# Side-chain requirements at a minibinder interface with a polyhydroxyalkanoic acid system protein

The starting design is an 86-residue helical minibinder that lies against a polyhydroxyalkanoic acid system protein from Planctomycetota, mainly through its second helix.

Target: MAPLEVRIPHSLETDEIRRRLDQAVTVAREQYASQSGPIAAEWKGDEMHVTVSPMGMKVQASVTVQPKEVLVSVKLPLAATFFSGTIKQNIQEKLTGLLDPAGAKGLS

Starting design: SKKEKYFEELKKIKKAVEELKKVVEKKVKESKDEEIKKKVIKILEFAEAGLLVLSLPFFLGNVGYLEEIKEHRKLVKELIEEVKKL

Predicted starting complex, target first:
Amino acid sequence: MAPLEVRIPHSLETDEIRRRLDQAVTVAREQYASQSGPIAAEWKGDEMHVTVSPMGMKVQASVTVQPKEVLVSVKLPLAATFFSGTIKQNIQEKLTGLLDPAGAKGLS
Amino acid sequence: SKKEKYFEELKKIKKAVEELKKVVEKKVKESKDEEIKKKVIKILEFAEAGLLVLSLPFFLGNVGYLEEIKEHRKLVKELIEEVKKL
């Protein structure tokens, strides 16, 4: 089964991306863990490995930090490929907003 | 709120998929026709994939797919009846 992959360009330092991803996980745990159970996230080098269980269904994803882009890879059952365009679009929109240097309101 | 409404609809789909799973498991256990068993397993896999896909926008903060949720619930209820007929 081929994973769903999304590439999001960025112009940030990798340490800043890691910080923003860690913060996003913290927010997700605070807002959604009661509905989905524990959200597991672990760094292995430049890859954050995320496991969530929406509606009791285990989903594994990885977020790989690279110098000019972030690669999101989500393992989905084959039957979910019918819906993959919508999933890609939602991931793209969320991550583009998260990694937007101008959207950080010049806090740098 | 829209998030709460979305999540309530996801729970209704989950309940329907659990009912479909029970019906499929019964059909697989009782049927002697391998093609029927394969078909009902694929039906369940499709219904579960739809629930999974529709739950992801909720966790990304996008709850604009409420009509798609309602349509999937309707489809799952129809699949329950179709599996019972096989």
């Amino acid at each position: 089964m081929a994973p769903l992959e999304v590439r999001i360009p960025h112009s940030l330092e990798t340490d800043e991306i890691r910080r923003r991803l860690d913060q996003a996980v913290t927010v997700a745990r605070e807002q959604y863990a009661s509905q989905s159970g524990p959200i597991a996230a672990e760094w292995k080098g430049d890859e954050m490995h995320v496991t969530v269980s929406p509606m009791g269904m285990k989903v594994q994803a990885s977020v790989t930090v690279q110098p000019k882009e972030v690669l999101v890879s989500v393992k989905l059952p084959l039957a979910a490929t019918f819906f993959s365009g919508t999933i890609k679009q939602n991931i793209q929109e969320k991550l583009t907003g998260l990694l937007d240097p101008a959207g950080a309101k010049g806090l740098s | 709120s829209k998030k709460e409404k979305y999540f309530e609809e996801l729970k209704k789909i989950k309940k329907a998929v659990e009912e479909l799973k029970k019906v499929v498991e019964k059909k697989v256990k009782e049927s002697k026709d391998e093609e029927i068993k394969k078909k009902v397993i694929k039906i369940l896999e499709f219904a579960e994939a739809g629930l999974l896909v529709l739950s992801l926008p909720f966790f990304l903060g996008n709850v604009g797919y409420l009509e798609e949720i309602k349509e999937h619930r309707k489809l799952v209820k129809e699949l329950i009846e179709e599996v019972k007929k096989l």

Binder helix 2 runs from F46 to L60 across a largely nonpolar surface, formed by the target's P54–M57 loop and its helical residues from A79 to I91. Binder F58 and F59 reach target Y32, helix 1 covers target M55, and binder loop residues N62 and Y65 hydrogen-bond to target N90.

All structures and effects described here are computed predictions, and binding has not been measured. Each mutant is compared with the template, the best design up to that point.

## Helix 1 and the target's M55 loop

K3M+K14T scores level with the template, which is kept. Both positions are in binder helix 1. Where lysine 3 only grazes target Q31 and Y32, methionine packs against Y32, and threonine 14 preserves the contact with target M55. Neither lysine appears essential here.

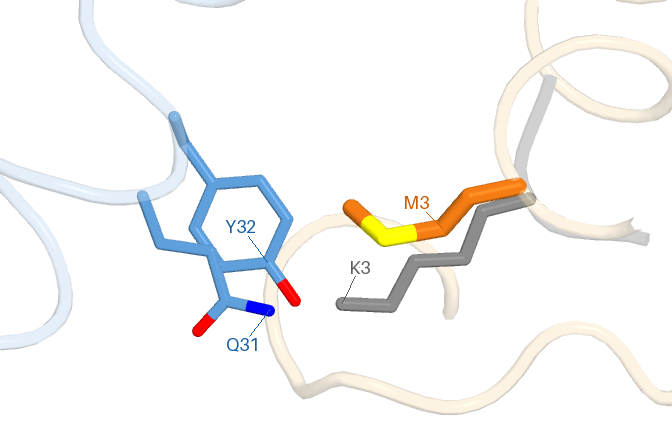
K3M beside target Q31 and Y32, with the old side chain gray, the new one orange and target residues blue. Each close-up shows one of several predicted models, with close polar atoms joined by dashes; the description keeps to bonds found in a majority of the models.

L10S+E48D ranks worse and is not retained. In the template, L10 of helix 1 rests on target M55 and E48 of helix 2 skims target M57, but the mutant cannot be placed reliably. A small polar serine may cover methionine poorly, although the shortened acid could also contribute.

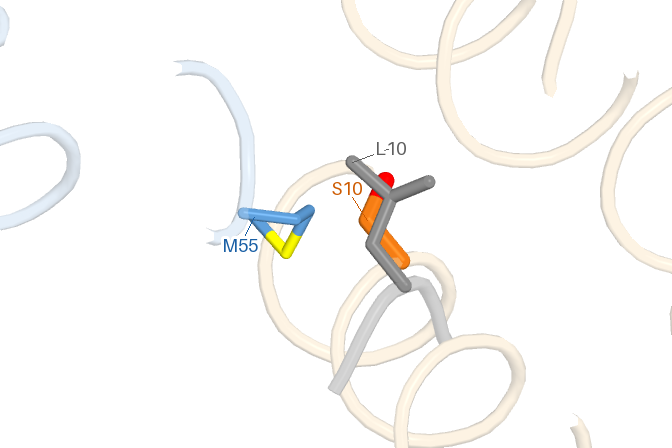
L10S next to target M55.

## Helix 2 across the nonpolar surface

With A49V+L51I, the modelled interaction gets weaker and the template stands. Binder A49 normally meets target A79 and A80, while L51 lies on target M55 and M57. The mutant has no dependable arrangement. Both new residues branch near the backbone, which may strain the helix or its fit.

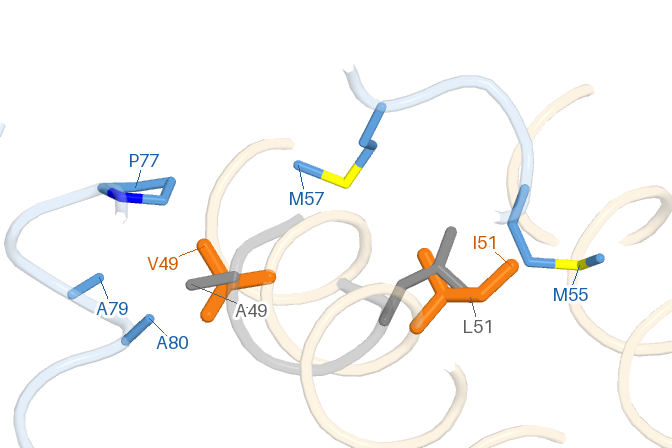
A49V+L51I among target M55, M57, P77, A79 and A80.

L52W+F58A scores below the template and is dropped. It enlarges the leucine seated among target M57, V59 and P77, and removes the ring lying on target Y32 and Q35. The binder's placement becomes uncertain, so crowding at one site cannot be separated from lost packing at the other.

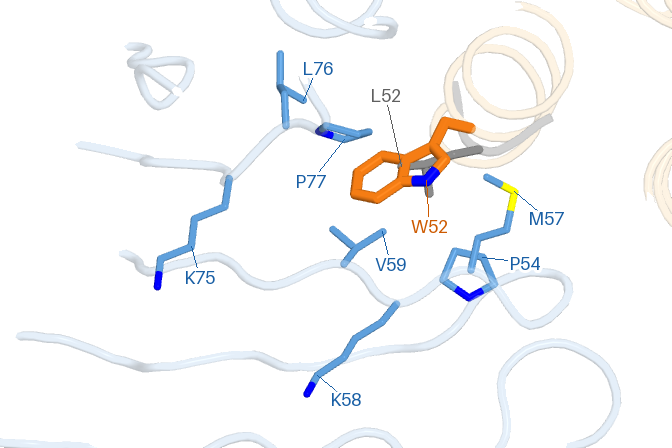
L52W near target P54, M57, V59, L76 and P77.

K3R+L56R is predicted to bind more weakly and is also discarded. No trustworthy complex emerges. Binder K3 has only marginal contact with target Q31 and Y32, whereas L56 packs on target I87, so a charge on that nonpolar surface is the likelier cause.

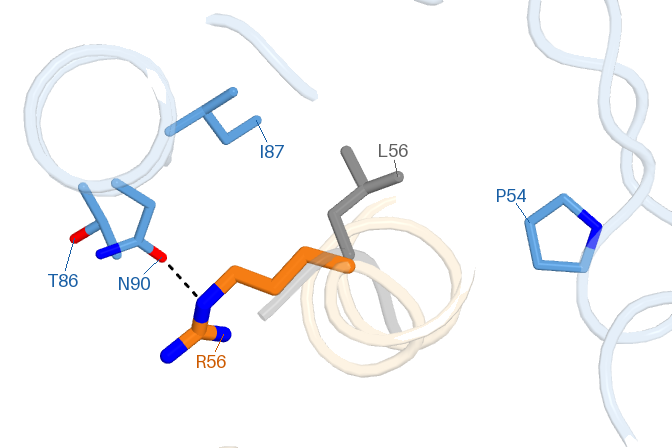
L56R near target P54, T86, I87 and N90.

A49I+V53Y ranks about the same, leaving the template unchanged. Binder residue 49 moves from target A79 and A80 to P77. Tyrosine 53 keeps the valine's contacts with target F83 and I87, trading A80 for L76 and S84. Binder F46 leaves target F83, and Y65 stops packing on target N90. Larger side chains evidently can fit here, but the gains and losses seem to cancel.

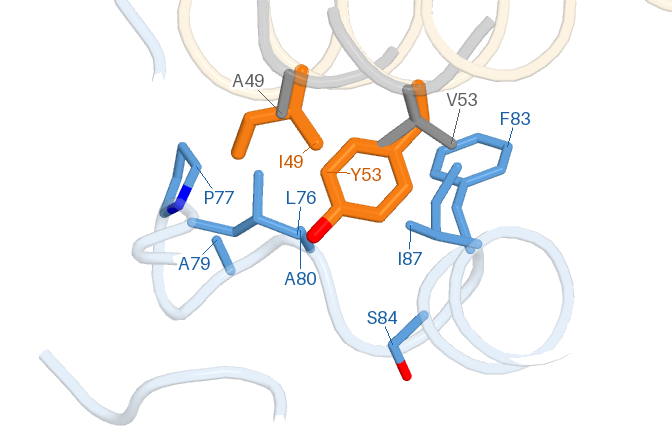
A49I+V53Y against target L76, P77, A79, A80, F83, S84 and I87.

## The end of helix 2 and helix 3

P57V scores far above the template and replaces it. The proline, late in helix 2, hardly reaches target N90, while valine packs against it. Binder V53 loses target A80, and Y65 its packing on N90. So modest an exchange of contacts suggests an additional backbone effect: proline lacks the amide hydrogen used in helical hydrogen bonds, and replacing it may steady this end of the helix.

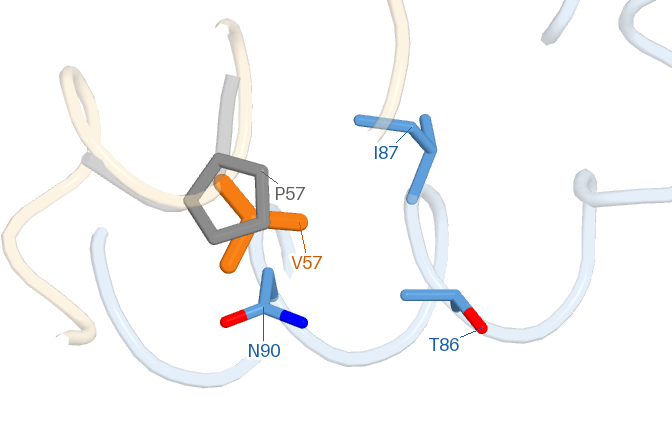
P57V beside target T86, I87 and N90.

K3I+F59I leaves the modelled interaction essentially unchanged and is not adopted. In the current template, binder K3 hydrogen-bonds to the backbone of target Q31 and packs on Y32; isoleucine merely brushes target Q35. Binder residue 59 shifts from target Y32 and S36 to P54, which may compensate.

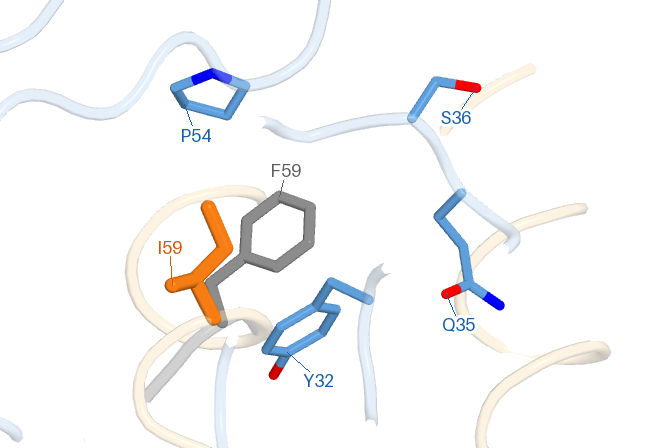
F59I among target Y32, Q35, S36 and P54.

I69A scores much like the template, which remains. Neither side chain at this helix 3 position touches the target consistently. Binder F58 loses its packing on target Q35 at no evident cost.

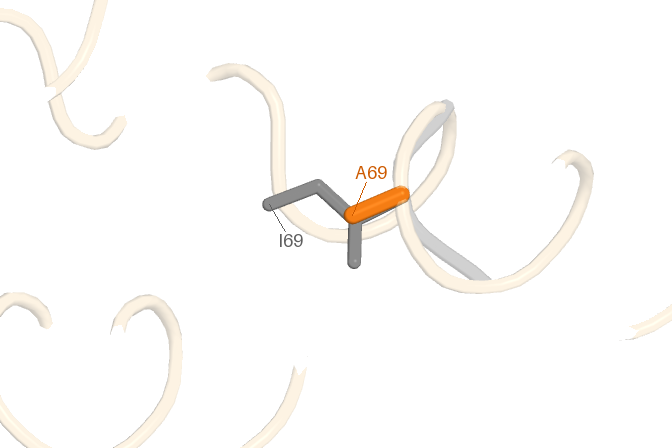
I69A, with no target residue close enough to be drawn.

L56M makes no appreciable difference to the ranking and is set aside. Leucine now contacts target P54, V59 and I87, and methionine exchanges P54 for L76. Binder K3 loses its bond to target Q31, and F58 its contact with target Q35. A flexible nonpolar chain appears to be an adequate substitute.

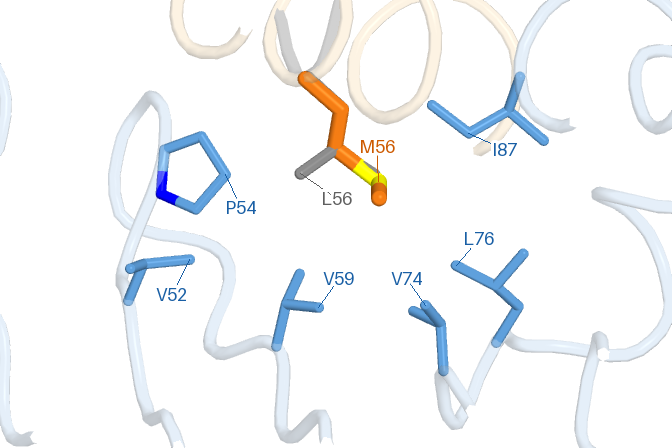
L56M among target P54, V59, L76 and I87.

## Helix 2 between the target's loop and helices

E48R+G50N ranks worse, so the template is kept. Arginine 48, like the glutamate, scarcely meets target M57. Asparagine 50 packs on target F83, which glycine only approached, while binder A49 loses F83. Replacing a methyl contact with a polar amide may suit that ring poorly, though the charge reversal is not tested separately.

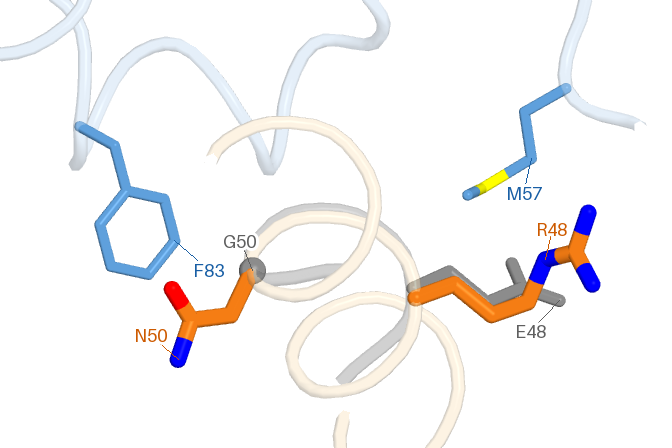
E48R+G50N near target M57 and F83.

For A49L+S55F, the modelled interaction gets far weaker, and the pair is rejected. Binder A49 had fitted against target A79, A80 and F83, while S55 lightly touched target P54, M55 and M57. The mutant's position is unresolved. Enlarging both may overfill the interface, but the earlier tolerance of isoleucine at 49 argues against a simple size limit there.

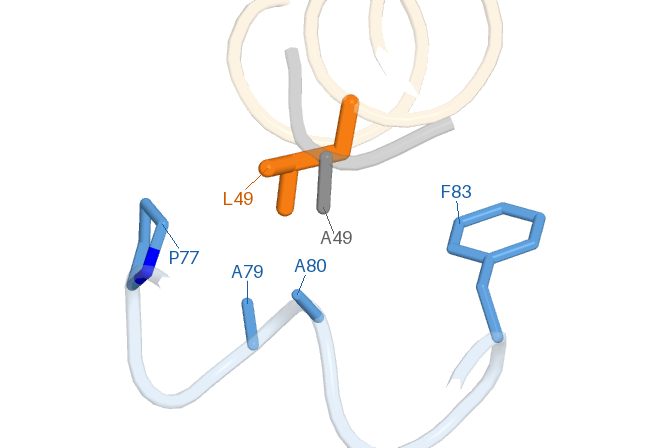
A49L facing target P77, A79, A80 and F83.

V53F+F58Y is predicted to bind more tightly and becomes the template. Phenylalanine 53 meets the same target residues as valine, F83, T86 and I87, presumably with more nonpolar surface. Tyrosine 58 retains the packing on target Y32 and Q35 and adds a hydrogen bond to Q35, while binder K3 loses its bond to target Q31. Either mutation, or both, could supply the gain.

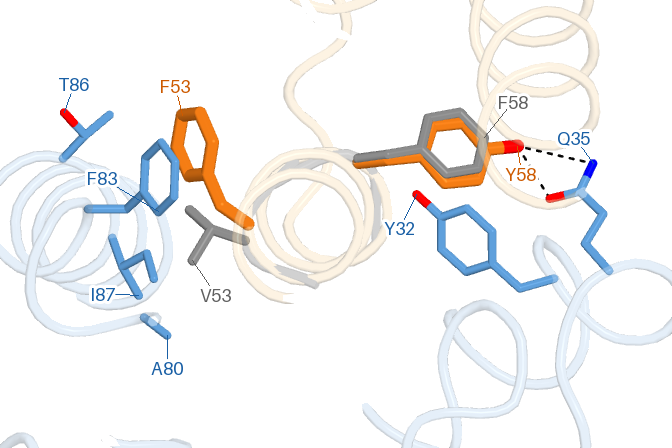
V53F+F58Y with target Y32, Q35, F83, T86 and I87.

E48I+G61A scores far below the template and is not carried forward. Binder E48 and the loop residue G61 only skirt target M57 and Y32, respectively, yet the mutant finds no reliable placement. These contacts do not explain the drop. Glycine may permit a turn after helix 2 that other residues resist.

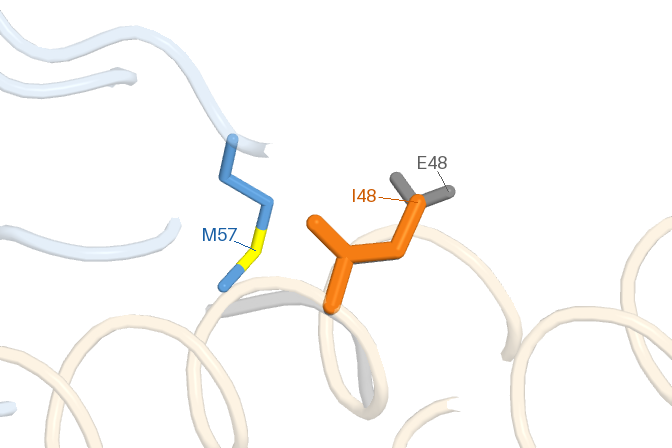
E48I beside target M57.

S55L+I69A ranks better, and both mutations enter the template. Leucine 55 packs on target P54 and M55, which serine had barely reached, although binder L10 loses M55. Position 69 still makes no steady contact. Because I69A alone was neutral in an earlier template, the gain probably comes from leucine covering the nonpolar loop.

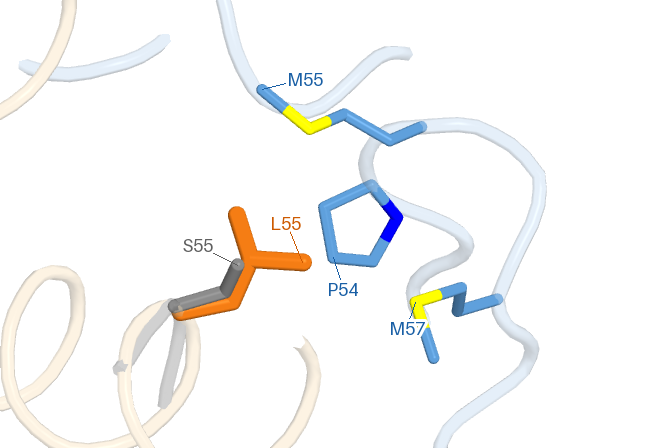
S55L against target P54, M55 and M57.

## The edge near target Y32 and Q35

Y58I is predicted to bind more weakly, so tyrosine stays. Isoleucine keeps the backbone hydrogen bond to target Y32, but loses the packing on Y32 and Q35 and the hydrogen bond to Q35. In helix 1, K3 leaves target Y32, and F7 gains Y32 while losing target M55. This single mutation suggests that the tyrosine side chain helps hold this edge.

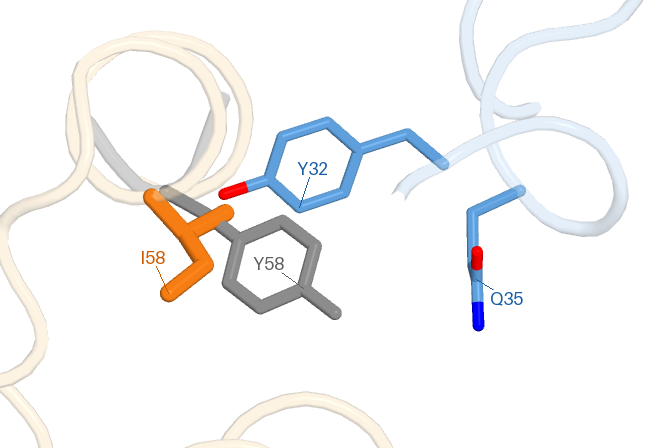
Y58I beside target Y32 and Q35.

L51Y+N62K ranks far worse and is discarded. Tyrosine 51 retains target M55 and M57 and hydrogen-bonds to target Q35. Lysine 62 trades the hydrogen bond to target N90 for packing there and a salt bridge with target E93. Binder L10, V17 and E48 gain contacts, while K3 loses target Y32, F7 loses target M55, and K14 loses its bond to the M55 backbone. The new interactions may come at the price of a displaced helix 1.

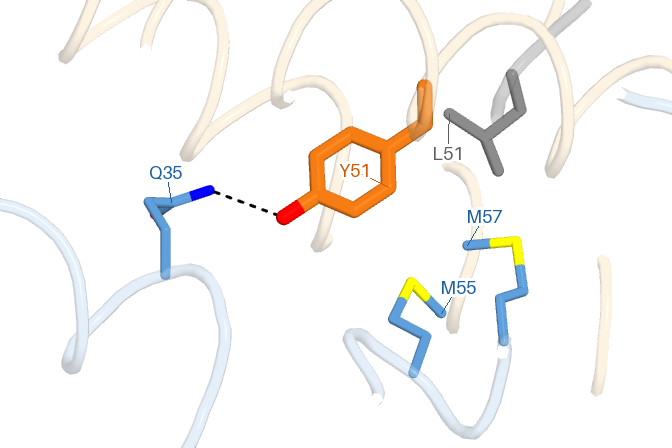
L51Y near target Q35, M55 and M57.

Y58Q+G61Q scores below the template, which is retained. Glutamine 58 keeps the backbone bond and packing with target Y32 but loses Q35. Glutamine 61, unlike glycine, packs on target Y32 and hydrogen-bonds to target Q31 and K94. Binder F59 shifts from target Q35 and P54 toward I39 and V52. The added bonds apparently cannot offset losing the ring, the glycine, or both.

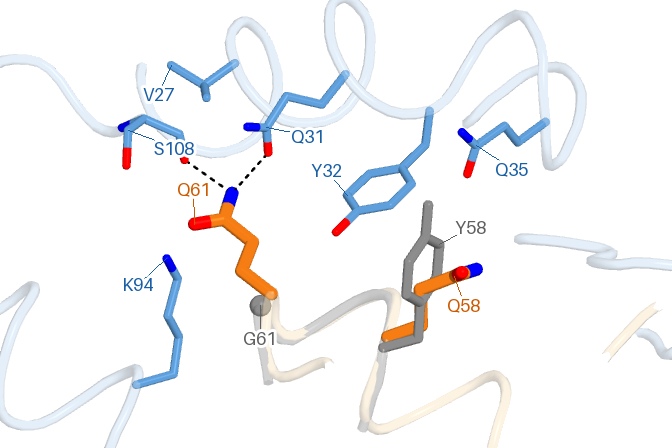
Y58Q+G61Q near target Q31, Y32, Q35 and K94.

## The interface as a whole

The best design carries V53F+S55L+P57V+F58Y+I69A. It ranks far better than the starting design, and its interface is predicted with confidence.

Final design: SKKEKYFEELKKIKKAVEELKKVVEKKVKESKDEEIKKKVIKILEFAEAGLLFLLLVYFLGNVGYLEEAKEHRKLVKELIEEVKKL

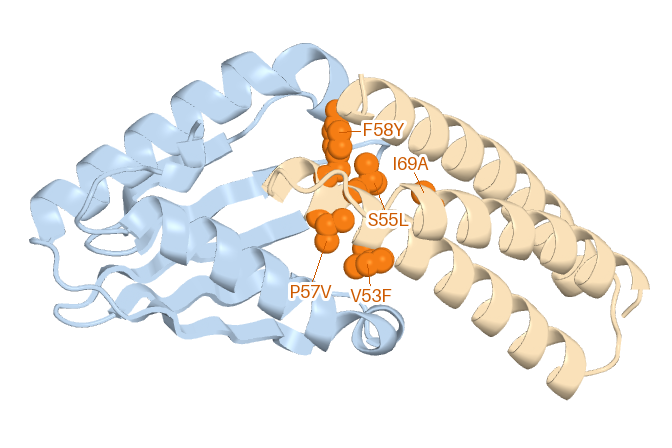
The final complex, with the target pale blue, the binder pale orange and side chains that differ from the start shown as orange spheres.

The predictions favor a helix 2 with a continuous nonpolar face. Binder leucines 51, 52 and 55 cover the target's P54–M57 loop, supported by F7 and K14 from helix 1. Binder F53 lies on target F83, T86 and I87, and position 56 accepts leucine or methionine near target V59. The clearest single gain comes from valine in place of proline at binder position 57, beside target N90. At the edges, the models favor tyrosine at binder position 58 against target Y32 and Q35, and retain hydrogen bonds from binder N62 and Y65 to target N90. Binder positions 3, 59 and 69 appear more tolerant.

The predictions disfavor proline at binder position 57 and loss of the aromatic ring at 58. With less certainty, since the evidence comes from paired mutations, they also disfavor a charge at 56, very bulky rings at 51, 52 or 55, and replacement of binder E48 or G61.